# An antibody Fv against endoribonuclease YoeB

The antibody covers a patch of YoeB where strands and loops expose hydrophobic side chains, bordered by an acidic helix. The structures are computed, and each sequence change is judged from a predicted interface, with nothing measured.

Target: MKKIWFDEAWDDYIYWQAQDKKTIKRINALLKDIERNYFSGIGKPEPLKGELSGFWSRRIDDTNRLLYRINNDTLEILSCRSHYDDK

Starting Fv: VH: QVQLVQSGAEVKKPGASVKVSCKASGYEFILYAIHWVRQAPGQGLEWMGRISIFRGRTKYAPRLQDRVTMTRDTSTSTVYMELSSLRSEDTAVYYCARDNKISRYYDSSDAYWGQGTTVTVSS VL: DVVMTQSPLSLPVTLGQPASISCKSSQSLLNDDGIYMLNWFQQRPGQSPRRLIYKASDLASGVPDRFSGSGSGTDFTLKISRVEAEDVGVYYCMQRLQFPFTFGQGTRLEIK

This is the structural model for those sequences.
Amino acid sequence: MKKIWFDEAWDDYIYWQAQDKKTIKRINALLKDIERNYFSGIGKPEPLKGELSGFWSRRIDDTNRLLYRINNDTLEILSCRSHYDDK
Amino acid sequence: QVQLVQSGAEVKKPGASVKVSCKASGYEFILYAIHWVRQAPGQGLEWMGRISIFRGRTKYAPRLQDRVTMTRDTSTSTVYMELSSLRSEDTAVYYCARDNKISRYYDSSDAYWGQGTTVTVSS
Amino acid sequence: DVVMTQSPLSLPVTLGQPASISCKSSQSLLNDDGIYMLNWFQQRPGQSPRRLIYKASDLASGVPDRFSGSGSGTDFTLKISRVEAEDVGVYYCMQRLQFPFTFGQGTRLEIK
């Protein structure tokens, strides 16, 4: 499955590689699960609303979320650090 | 179609500040970065910095980092570049340019520039 | 900062003839994925810059195929196979491997 890392998402991914192996392993598990099941599975997948409509969130931990979208069978990764509140 | 429309020309005195706007349309604004590049009269191009729209993260050229601030307003699809403590050397045309969705490591075929904003700093 | 050095700085060319512009960087522009992070831009008189080439050799959308880019490491070349009147302007190379992004000094292409 093709992955596109947005600018901030790639910086977050590199940040985790340097800072916390447990967090990077969790992110990789979420990415692998998304390839198998786009919108269900681990991390409590939830659709986002508002300006991020079409994007989904999966939980990395209490603080961090993986934000992604599937576009023509391509996984677009918007963020993998911090929480996005779309209220 | 992608468009970047910049605010009009500005005339400023030394020591003042200028804030140039760049309104984006025709694409998913939040998913891209915007760069600012300036060009003094008869001179080459100078990269000033970029802003990643999603969380507004910035990188500035070290020469300018003490005086430049880039912000965005996602509700109006607009990026702002503010340059403070203006000097005559800041007289230039200021351009915004959209980069691609991919990180600074990867380019794509898509690149778009605003029309430029002339800023003149004179006493 | 990565220094980008262009040559020549002024390039008079006869219509229909080829043109070649050199760009040297002070360090390799190869990223971790094996991609050279070098762009070429054209600025026609009175206009905004326009990207011609990205990744050292890839042609940007809408750019005629008479333009080509090549090179590796620190040495890069922009070629125009047959210069047309509309090619008059200033050409810049730019590295985007690391911040701050930096441009060459520009090469002014003129028709003899």

Numbering is sequential along each chain. Initially, heavy-chain Ile30 rests on target Glu51 and Leu52, heavy-chain Leu31 on target Phe6 and Phe55, and heavy-chain Phe54 near target Leu78. Each round modifies the baseline, the best design so far.

## Round 1: heavy-chain serine 52 to asparagine, arginine 55 to glutamine, glycine 56 to histidine, lysine 101 to tryptophan

Once these swaps are introduced, the predicted interaction weakens. Heavy-chain Gln55 still hydrogen-bonds target Ser79 but loses arginine's contacts with Glu8 and the Arg81 backbone. Heavy-chain Trp101 trades a salt bridge with target Glu76 for packing on Phe6. These losses may outweigh heavy-chain Asn52's new bond to target Glu8.

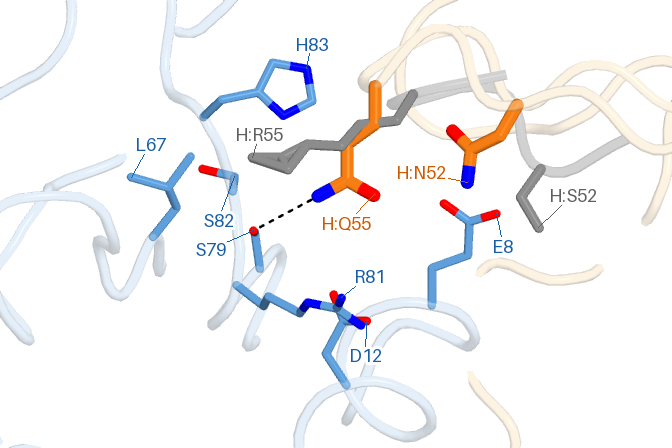
Heavy-chain arginine 55 to glutamine and serine 52 to asparagine, old side chains gray and new orange, with target residues including Glu8 and Ser79 in blue. Only one of the repeated predictions is pictured each time, with dashes for its possible hydrogen bonds; some don't hold up in repeat predictions, and the text doesn't count them.

## Round 2: heavy-chain leucine 31 to histidine, arginine 55 to asparagine, isoleucine 102 to threonine

With these swaps, the antibody is predicted to grip far worse. No reliable pose emerges, so blaming lost hydrophobic packing or arginine's bonds is conjecture.

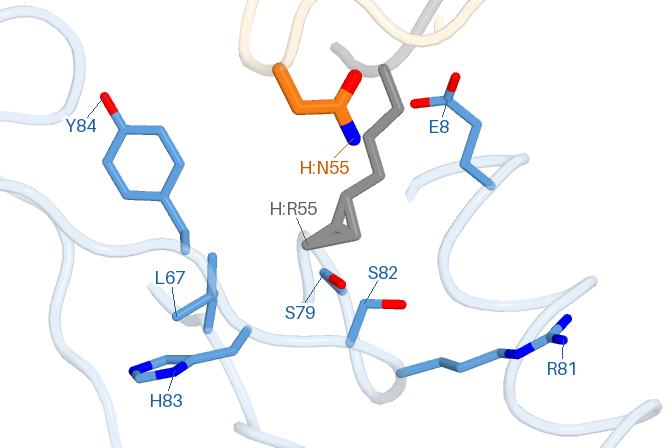
Heavy-chain arginine 55 to asparagine, with target Glu8, Ser79 and Arg81.

## Round 3: heavy-chain glutamate 28 to aspartate, isoleucine 30 to glutamate, leucine 31 to tyrosine, serine 103 to aspartate

Relative to the baseline, this is a much poorer predicted binder. Its placement is too uncertain to read contacts, though added negative charge plausibly suits the target's acidic rim badly.

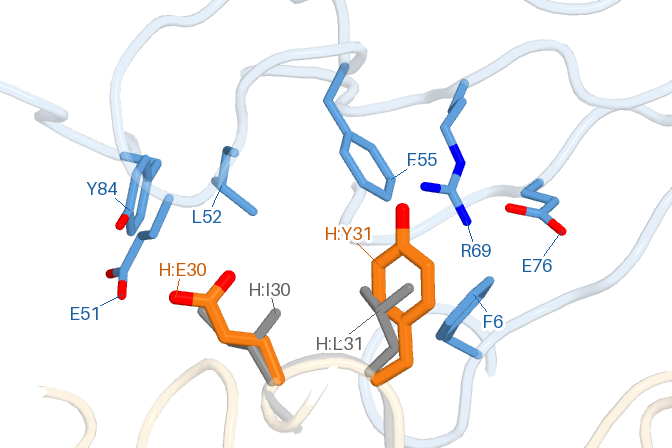
Heavy-chain leucine 31 to tyrosine and isoleucine 30 to glutamate, overlaid on the earlier pose beside target Phe6 and Glu51.

## Round 4: heavy-chain glutamate 28 to glutamine, arginine 57 to threonine; light-chain leucine 97 to phenylalanine

Predicted binding improves, and this becomes the baseline. Heavy-chain Gln28 gives up a salt bridge with target Arg69 and bonds to the Glu51 and Ser53 backbone; unlike glutamate, its amide can donate hydrogen bonds. Heavy-chain Thr57 and Lys101 also lack the earlier bridges, to target Asp12 and Glu76 respectively.

Meanwhile, heavy-chain Ser52 gains a bond to target Glu8, and heavy-chain Ile30 and Ile102 gain packing on target Tyr84 and Ile4. Light-chain Phe97 makes no lasting contact. Closer fit may outweigh charge pairing here, but no swap is isolated.

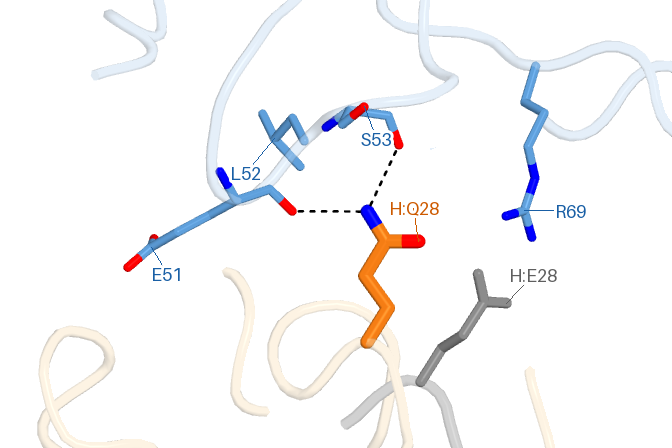
Heavy-chain glutamate 28 to glutamine, with target Glu51, Ser53 and Arg69.

## Round 5: heavy-chain serine 52 to glycine, phenylalanine 54 to glutamate, isoleucine 102 to threonine

Predicted affinity falls sharply. Heavy-chain Glu54 replaces a well-packed ring with a charge beside target Glu8, probably a repulsive pairing, and heavy-chain Gly52 loses serine's bond there. Heavy-chain Thr102 exchanges packing on target Ile4 and Phe6 for polar contacts.

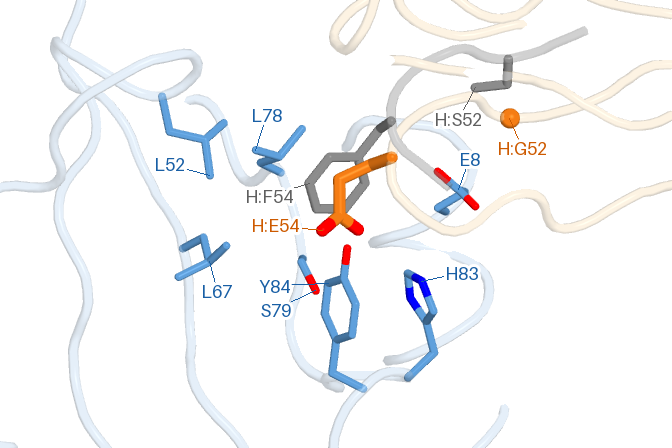
Heavy-chain phenylalanine 54 to glutamate and serine 52 to glycine, near target Glu8 and Leu78.

## Round 6: heavy-chain leucine 31 to valine, isoleucine 53 to leucine, arginine 104 to serine; light-chain leucine 59 to arginine

With these in place, the modelled interaction weakens. Heavy-chain Val31 keeps target Phe6 and Phe55 but no longer reaches Leu78, while heavy-chain Ser104 retains a backbone bond to target Asp7. The other two make no stable contact. Heavy-chain Ser52 loses its bond to target Glu8, which may contribute.

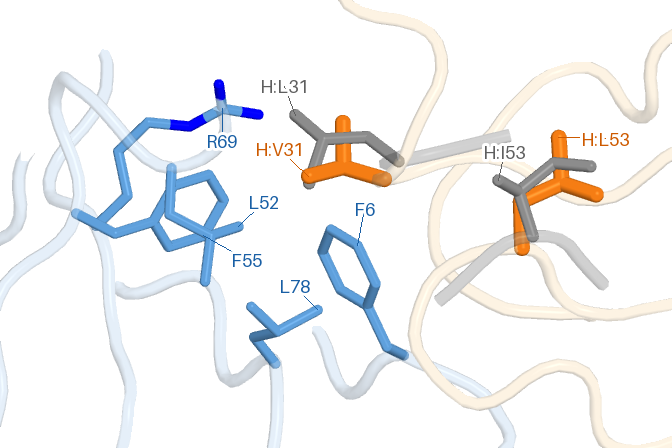
Heavy-chain leucine 31 to valine and isoleucine 53 to leucine, with target Phe6, Phe55 and Leu78.

## Round 7: heavy-chain serine 52 to threonine, tyrosine 105 to arginine, tyrosine 106 to leucine

The predicted grip is about the same, so the baseline stays. Heavy-chain Thr52, with its extra methyl, both bonds to and packs against target Glu8, and heavy-chain Thr57 adds another bond. Heavy-chain Leu106 reaches target Ile4. The additional contacts bring no clear gain.

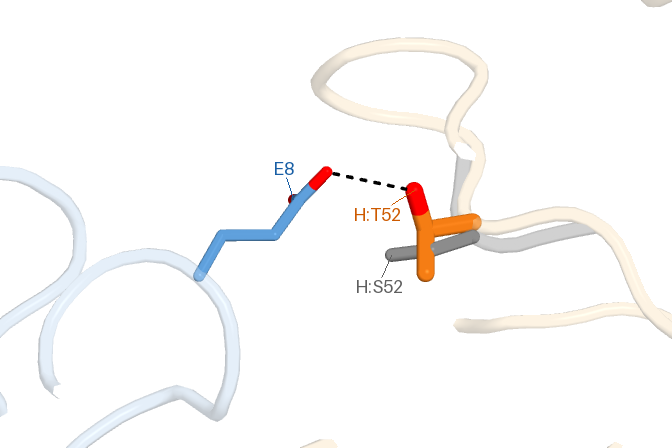
Heavy-chain serine 52 to threonine, beside target Glu8.

## Round 8: heavy-chain serine 52 to threonine, isoleucine 53 to leucine, arginine 104 to proline, serine 109 to glycine

These swaps make a poorer predicted binder. The threonine contacts with target Glu8 recur, but heavy-chain Pro104 loses the backbone bond to target Asp7. Proline's missing amide hydrogen is a plausible cause, though the two noncontacting swaps could alter loop shape.

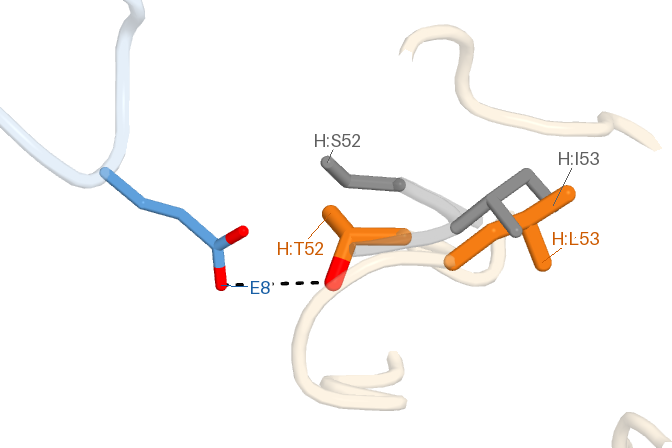
Heavy-chain serine 52 to threonine and isoleucine 53 to leucine, with target Glu8.

## Round 9: heavy-chain isoleucine 30 to lysine, isoleucine 102 to methionine, arginine 104 to methionine

Computed binding is impaired. Heavy-chain Lys30 bonds to target Tyr84 but leaves Leu52, and heavy-chain Met102 leaves target Ile4. Both methionines make backbone bonds to target Asp7, so lost hydrophobic packing seems a likelier cost.

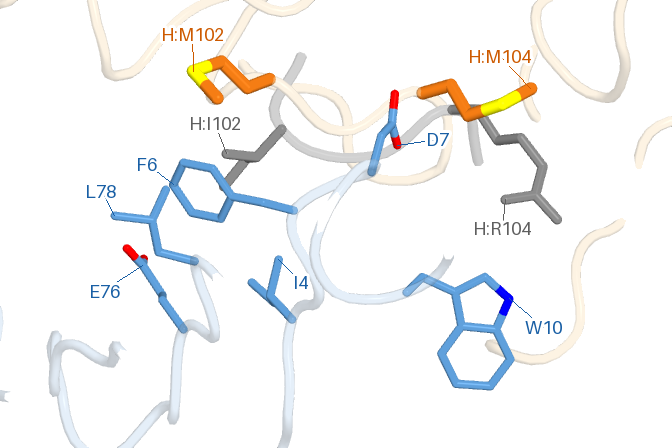
Heavy-chain isoleucine 102 and arginine 104 to methionine, near target Ile4, Phe6 and Asp7.

## Round 10: heavy-chain isoleucine 30 to arginine, leucine 31 to glycine, serine 52 to glycine, phenylalanine 54 to tyrosine

Expected affinity is greatly reduced. The glycines strip away most of the binder's position 31 packing and serine's bond to target Glu8. Heavy-chain Arg30 bridges to target Asp86 and heavy-chain Tyr54 still lies against target Leu78, apparently without compensating.

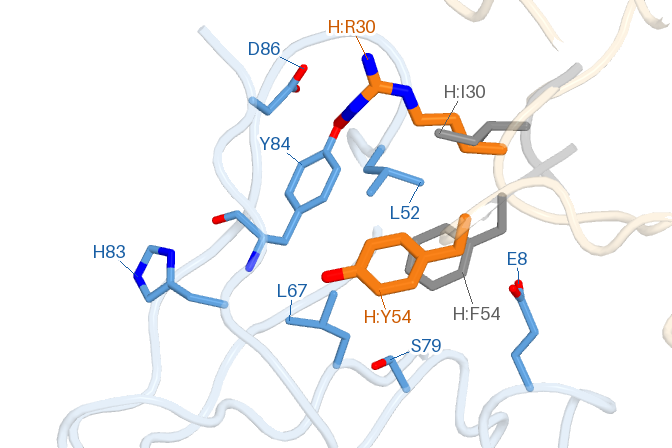
Heavy-chain phenylalanine 54 to tyrosine and isoleucine 30 to arginine, with target Glu8, Leu67 and Asp86.

## Round 11: heavy-chain isoleucine 30 to leucine, leucine 31 to isoleucine, phenylalanine 54 to glutamine

Once these go in, the predicted interaction weakens. Heavy-chain Leu30 keeps the same partners, but heavy-chain Ile31 loses target Phe55. Heavy-chain Gln54 bonds to target Ser79 while surrendering the ring's packing on Leu78 and Tyr84, probably a poor exchange on a largely hydrophobic surface.

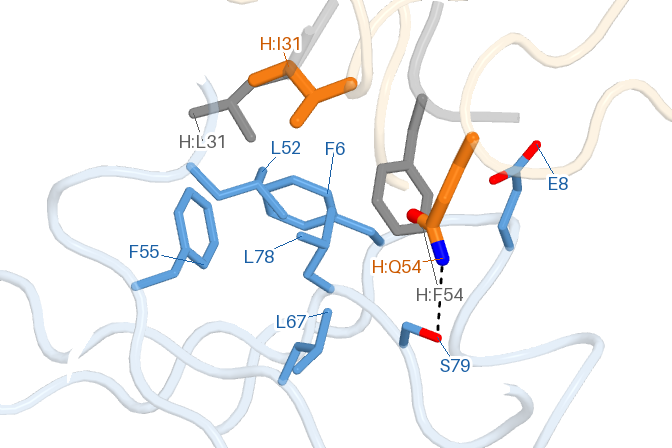
Heavy-chain phenylalanine 54 to glutamine and leucine 31 to isoleucine, near target Phe55, Leu78 and Ser79.

## Round 12: heavy-chain serine 52 to arginine, arginine 55 to serine, arginine 104 to leucine

The modelled antibody grips far worse. Heavy-chain Arg55 spans target Glu8, Asp12, Ser79 and Arg81, whereas the short serine reaches only Glu8. Heavy-chain Leu104 loses the bond to target Asp7. A bridge from heavy-chain Arg52 to target Asp11 seems no substitute.

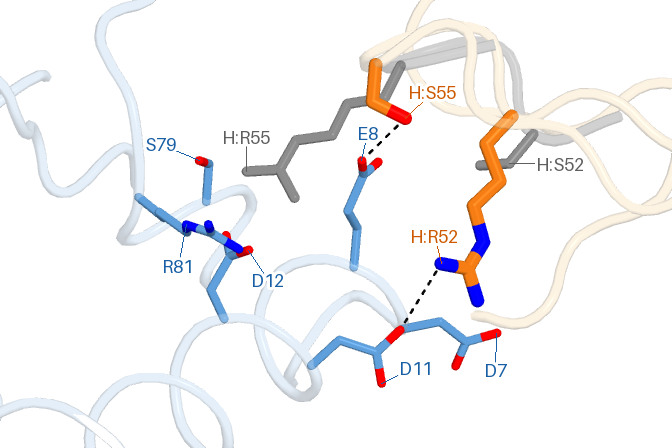
Heavy-chain arginine 55 to serine and serine 52 to arginine, with target Glu8, Asp11 and Asp12.

## Round 13: heavy-chain isoleucine 30 to arginine, leucine 31 to phenylalanine, isoleucine 102 to tyrosine

Against the baseline, this is a poorer predicted binder. Both rings add contacts, and heavy-chain Arg30 pairs with target Glu51 while leaving Leu52. However, heavy-chain Gln28 loses its bonds to the target backbone, suggesting that the added bulk disturbs the fit.

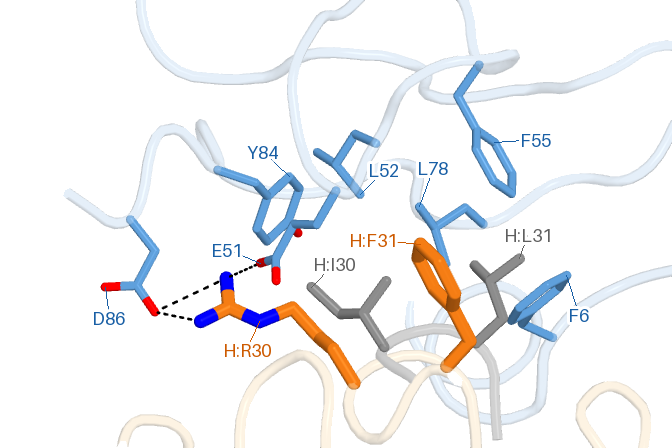
Heavy-chain leucine 31 to phenylalanine and isoleucine 30 to arginine, near target Phe6, Glu51 and Leu52.

## Round 14: heavy-chain leucine 31 to valine, serine 52 to threonine, asparagine 100 to aspartate

Predicted binding is roughly preserved, and the baseline stays. Heavy-chain Thr52 and Thr57 both bond to target Glu8, and heavy-chain Gln28 reaches target Arg69, perhaps balancing reduced packing on target Leu78 and Tyr84. Heavy-chain Asp100 has no consistent partner.

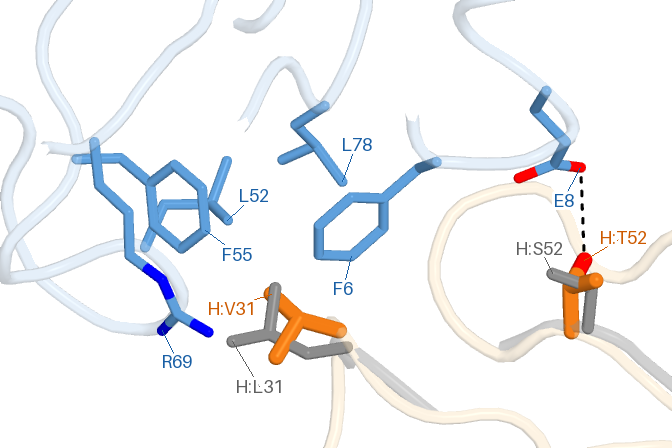
Heavy-chain leucine 31 to valine and serine 52 to threonine, with target Phe6, Glu8 and Leu78.

## Round 15: heavy-chain leucine 31 to valine, serine 52 to threonine, arginine 104 to serine, tyrosine 105 to arginine

Predicted affinity improves, and all four swaps enter the baseline. The contact changes of round 14 return, and heavy-chain Ser104 now holds target Asp7 through its hydroxyl as well as its backbone. Heavy-chain Arg105 only grazes that aspartate but may offer favorable charge. Each swap has appeared before without a gain, so the benefit seems to depend on the combination.

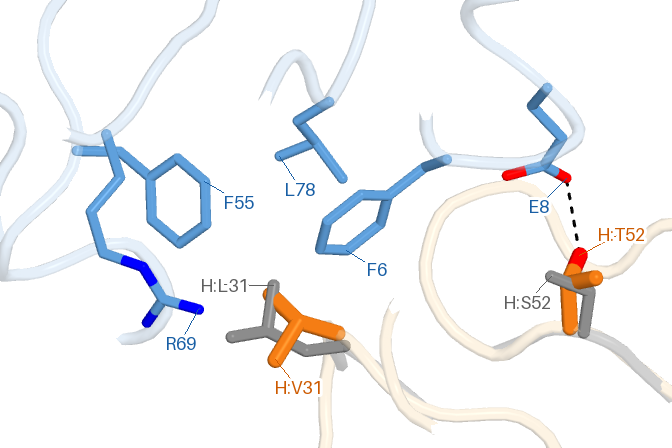
Heavy-chain leucine 31 to valine and serine 52 to threonine, with target Glu8, Phe55 and Arg69.

## Round 16: heavy-chain isoleucine 30 to leucine, valine 31 to threonine, threonine 57 to arginine; light-chain phenylalanine 101 to tyrosine

Once these are introduced, the computed interaction weakens. Heavy-chain Leu30 and Thr31 keep the same partners, and light-chain Tyr101 has none. Heavy-chain Arg57 regains target Asp12 but bonds to Glu8's backbone instead of its side chain. That shift, or a hydroxyl against target Phe6 and Phe55, may be responsible.

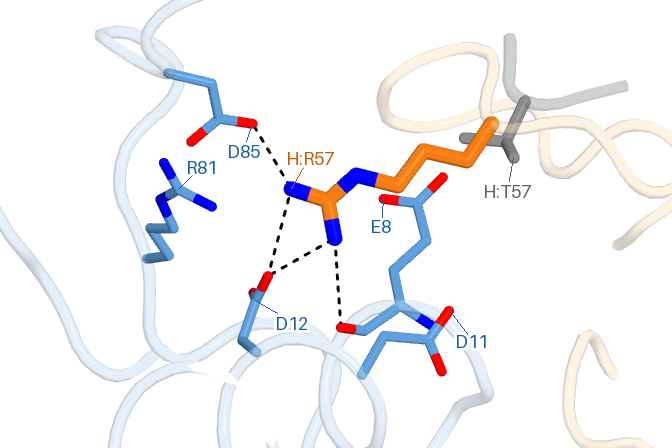
Heavy-chain threonine 57 to arginine, near target Glu8 and Asp12.

## Round 17: heavy-chain glutamine 28 to tyrosine, threonine 52 to asparagine, threonine 57 to glutamate, isoleucine 102 to tyrosine

With these swaps, the predicted grip is far worse. Target Glu8 loses both threonine bonds and faces the like charge of heavy-chain Glu57, while heavy-chain Asn52 turns to target Asp7. This probably outweighs the tyrosines' added packing.

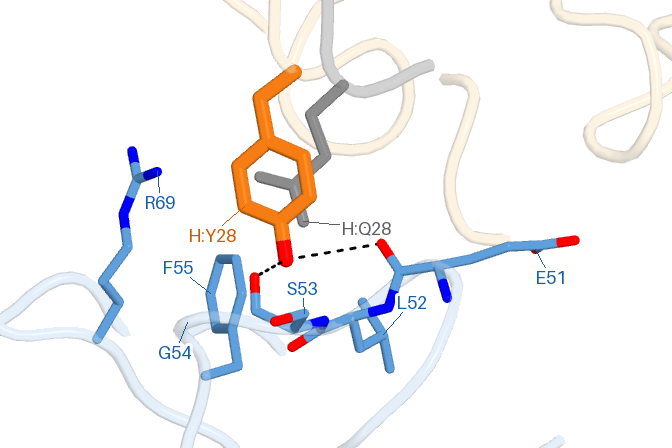
Heavy-chain glutamine 28 to tyrosine, with target Ser53, Phe55 and Arg69.

## Round 18: heavy-chain isoleucine 30 to valine, valine 31 to leucine, phenylalanine 54 to leucine, threonine 57 to arginine

The result is a much poorer predicted binder. Heavy-chain Val30 and Leu31 maintain packing, but heavy-chain Leu54 slips from target Leu67 and Ser79 toward Tyr84. Heavy-chain Arg57 bridges target Asp11 and Asp12, yet loses the Glu8 bond and approaches positively charged Arg81. Either change could be costly.

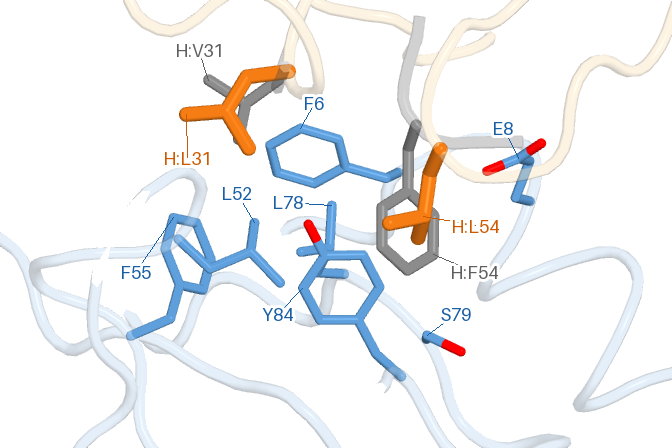
Heavy-chain phenylalanine 54 to leucine and valine 31 to leucine, near target Phe6, Leu78 and Tyr84.

## What YoeB wants from a binder

The best design comes from round 15, carrying heavy-chain Gln28, Val31, Thr52, Thr57, Ser104 and Arg105, plus light-chain Phe97. Its predicted binding is far better than the starting design's, with a moderately confident interface.

Final Fv: VH: QVQLVQSGAEVKKPGASVKVSCKASGYQFIVYAIHWVRQAPGQGLEWMGRITIFRGTTKYAPRLQDRVTMTRDTSTSTVYMELSSLRSEDTAVYYCARDNKISSRYDSSDAYWGQGTTVTVSS VL: DVVMTQSPLSLPVTLGQPASISCKSSQSLLNDDGIYMLNWFQQRPGQSPRRLIYKASDLASGVPDRFSGSGSGTDFTLKISRVEAEDVGVYYCMQRFQFPFTFGQGTRLEIK

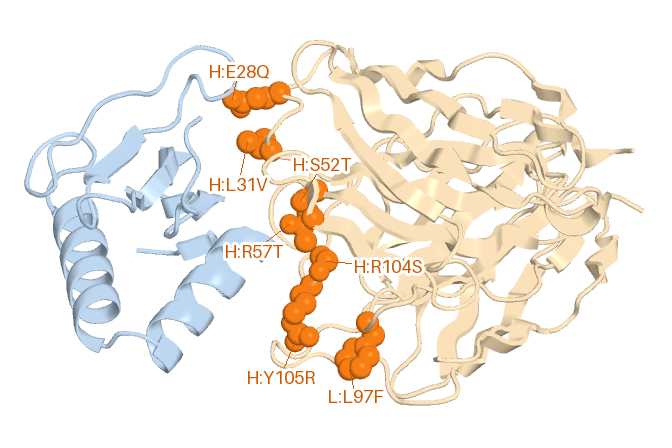
The final complex, target pale blue and antibody pale orange, with changed side chains as orange spheres.

The predictions favor a hydrophobic core supplied by the heavy chain: Ile30 against target Leu52, Val31 or Leu31 against target Phe6 and Phe55, Phe54 against target Leu67 and Leu78, and Ile102 against target Ile4 and Phe6.

Around that core, they favor well-placed hydrogen bonds: an amide at heavy-chain 28 for the target's loop backbone, small hydroxyl side chains at heavy-chain 52, 57 and 104 for target Glu8 and Asp7, and the long reach of heavy-chain Arg55.

They disfavor acids beside target Glu8, polar residues or glycine in the core, shortening heavy-chain Arg55, and losing the backbone bond to target Asp7. Extra salt bridges do not reliably make up for such losses. Because the swaps always come in groups, each preference remains an inference.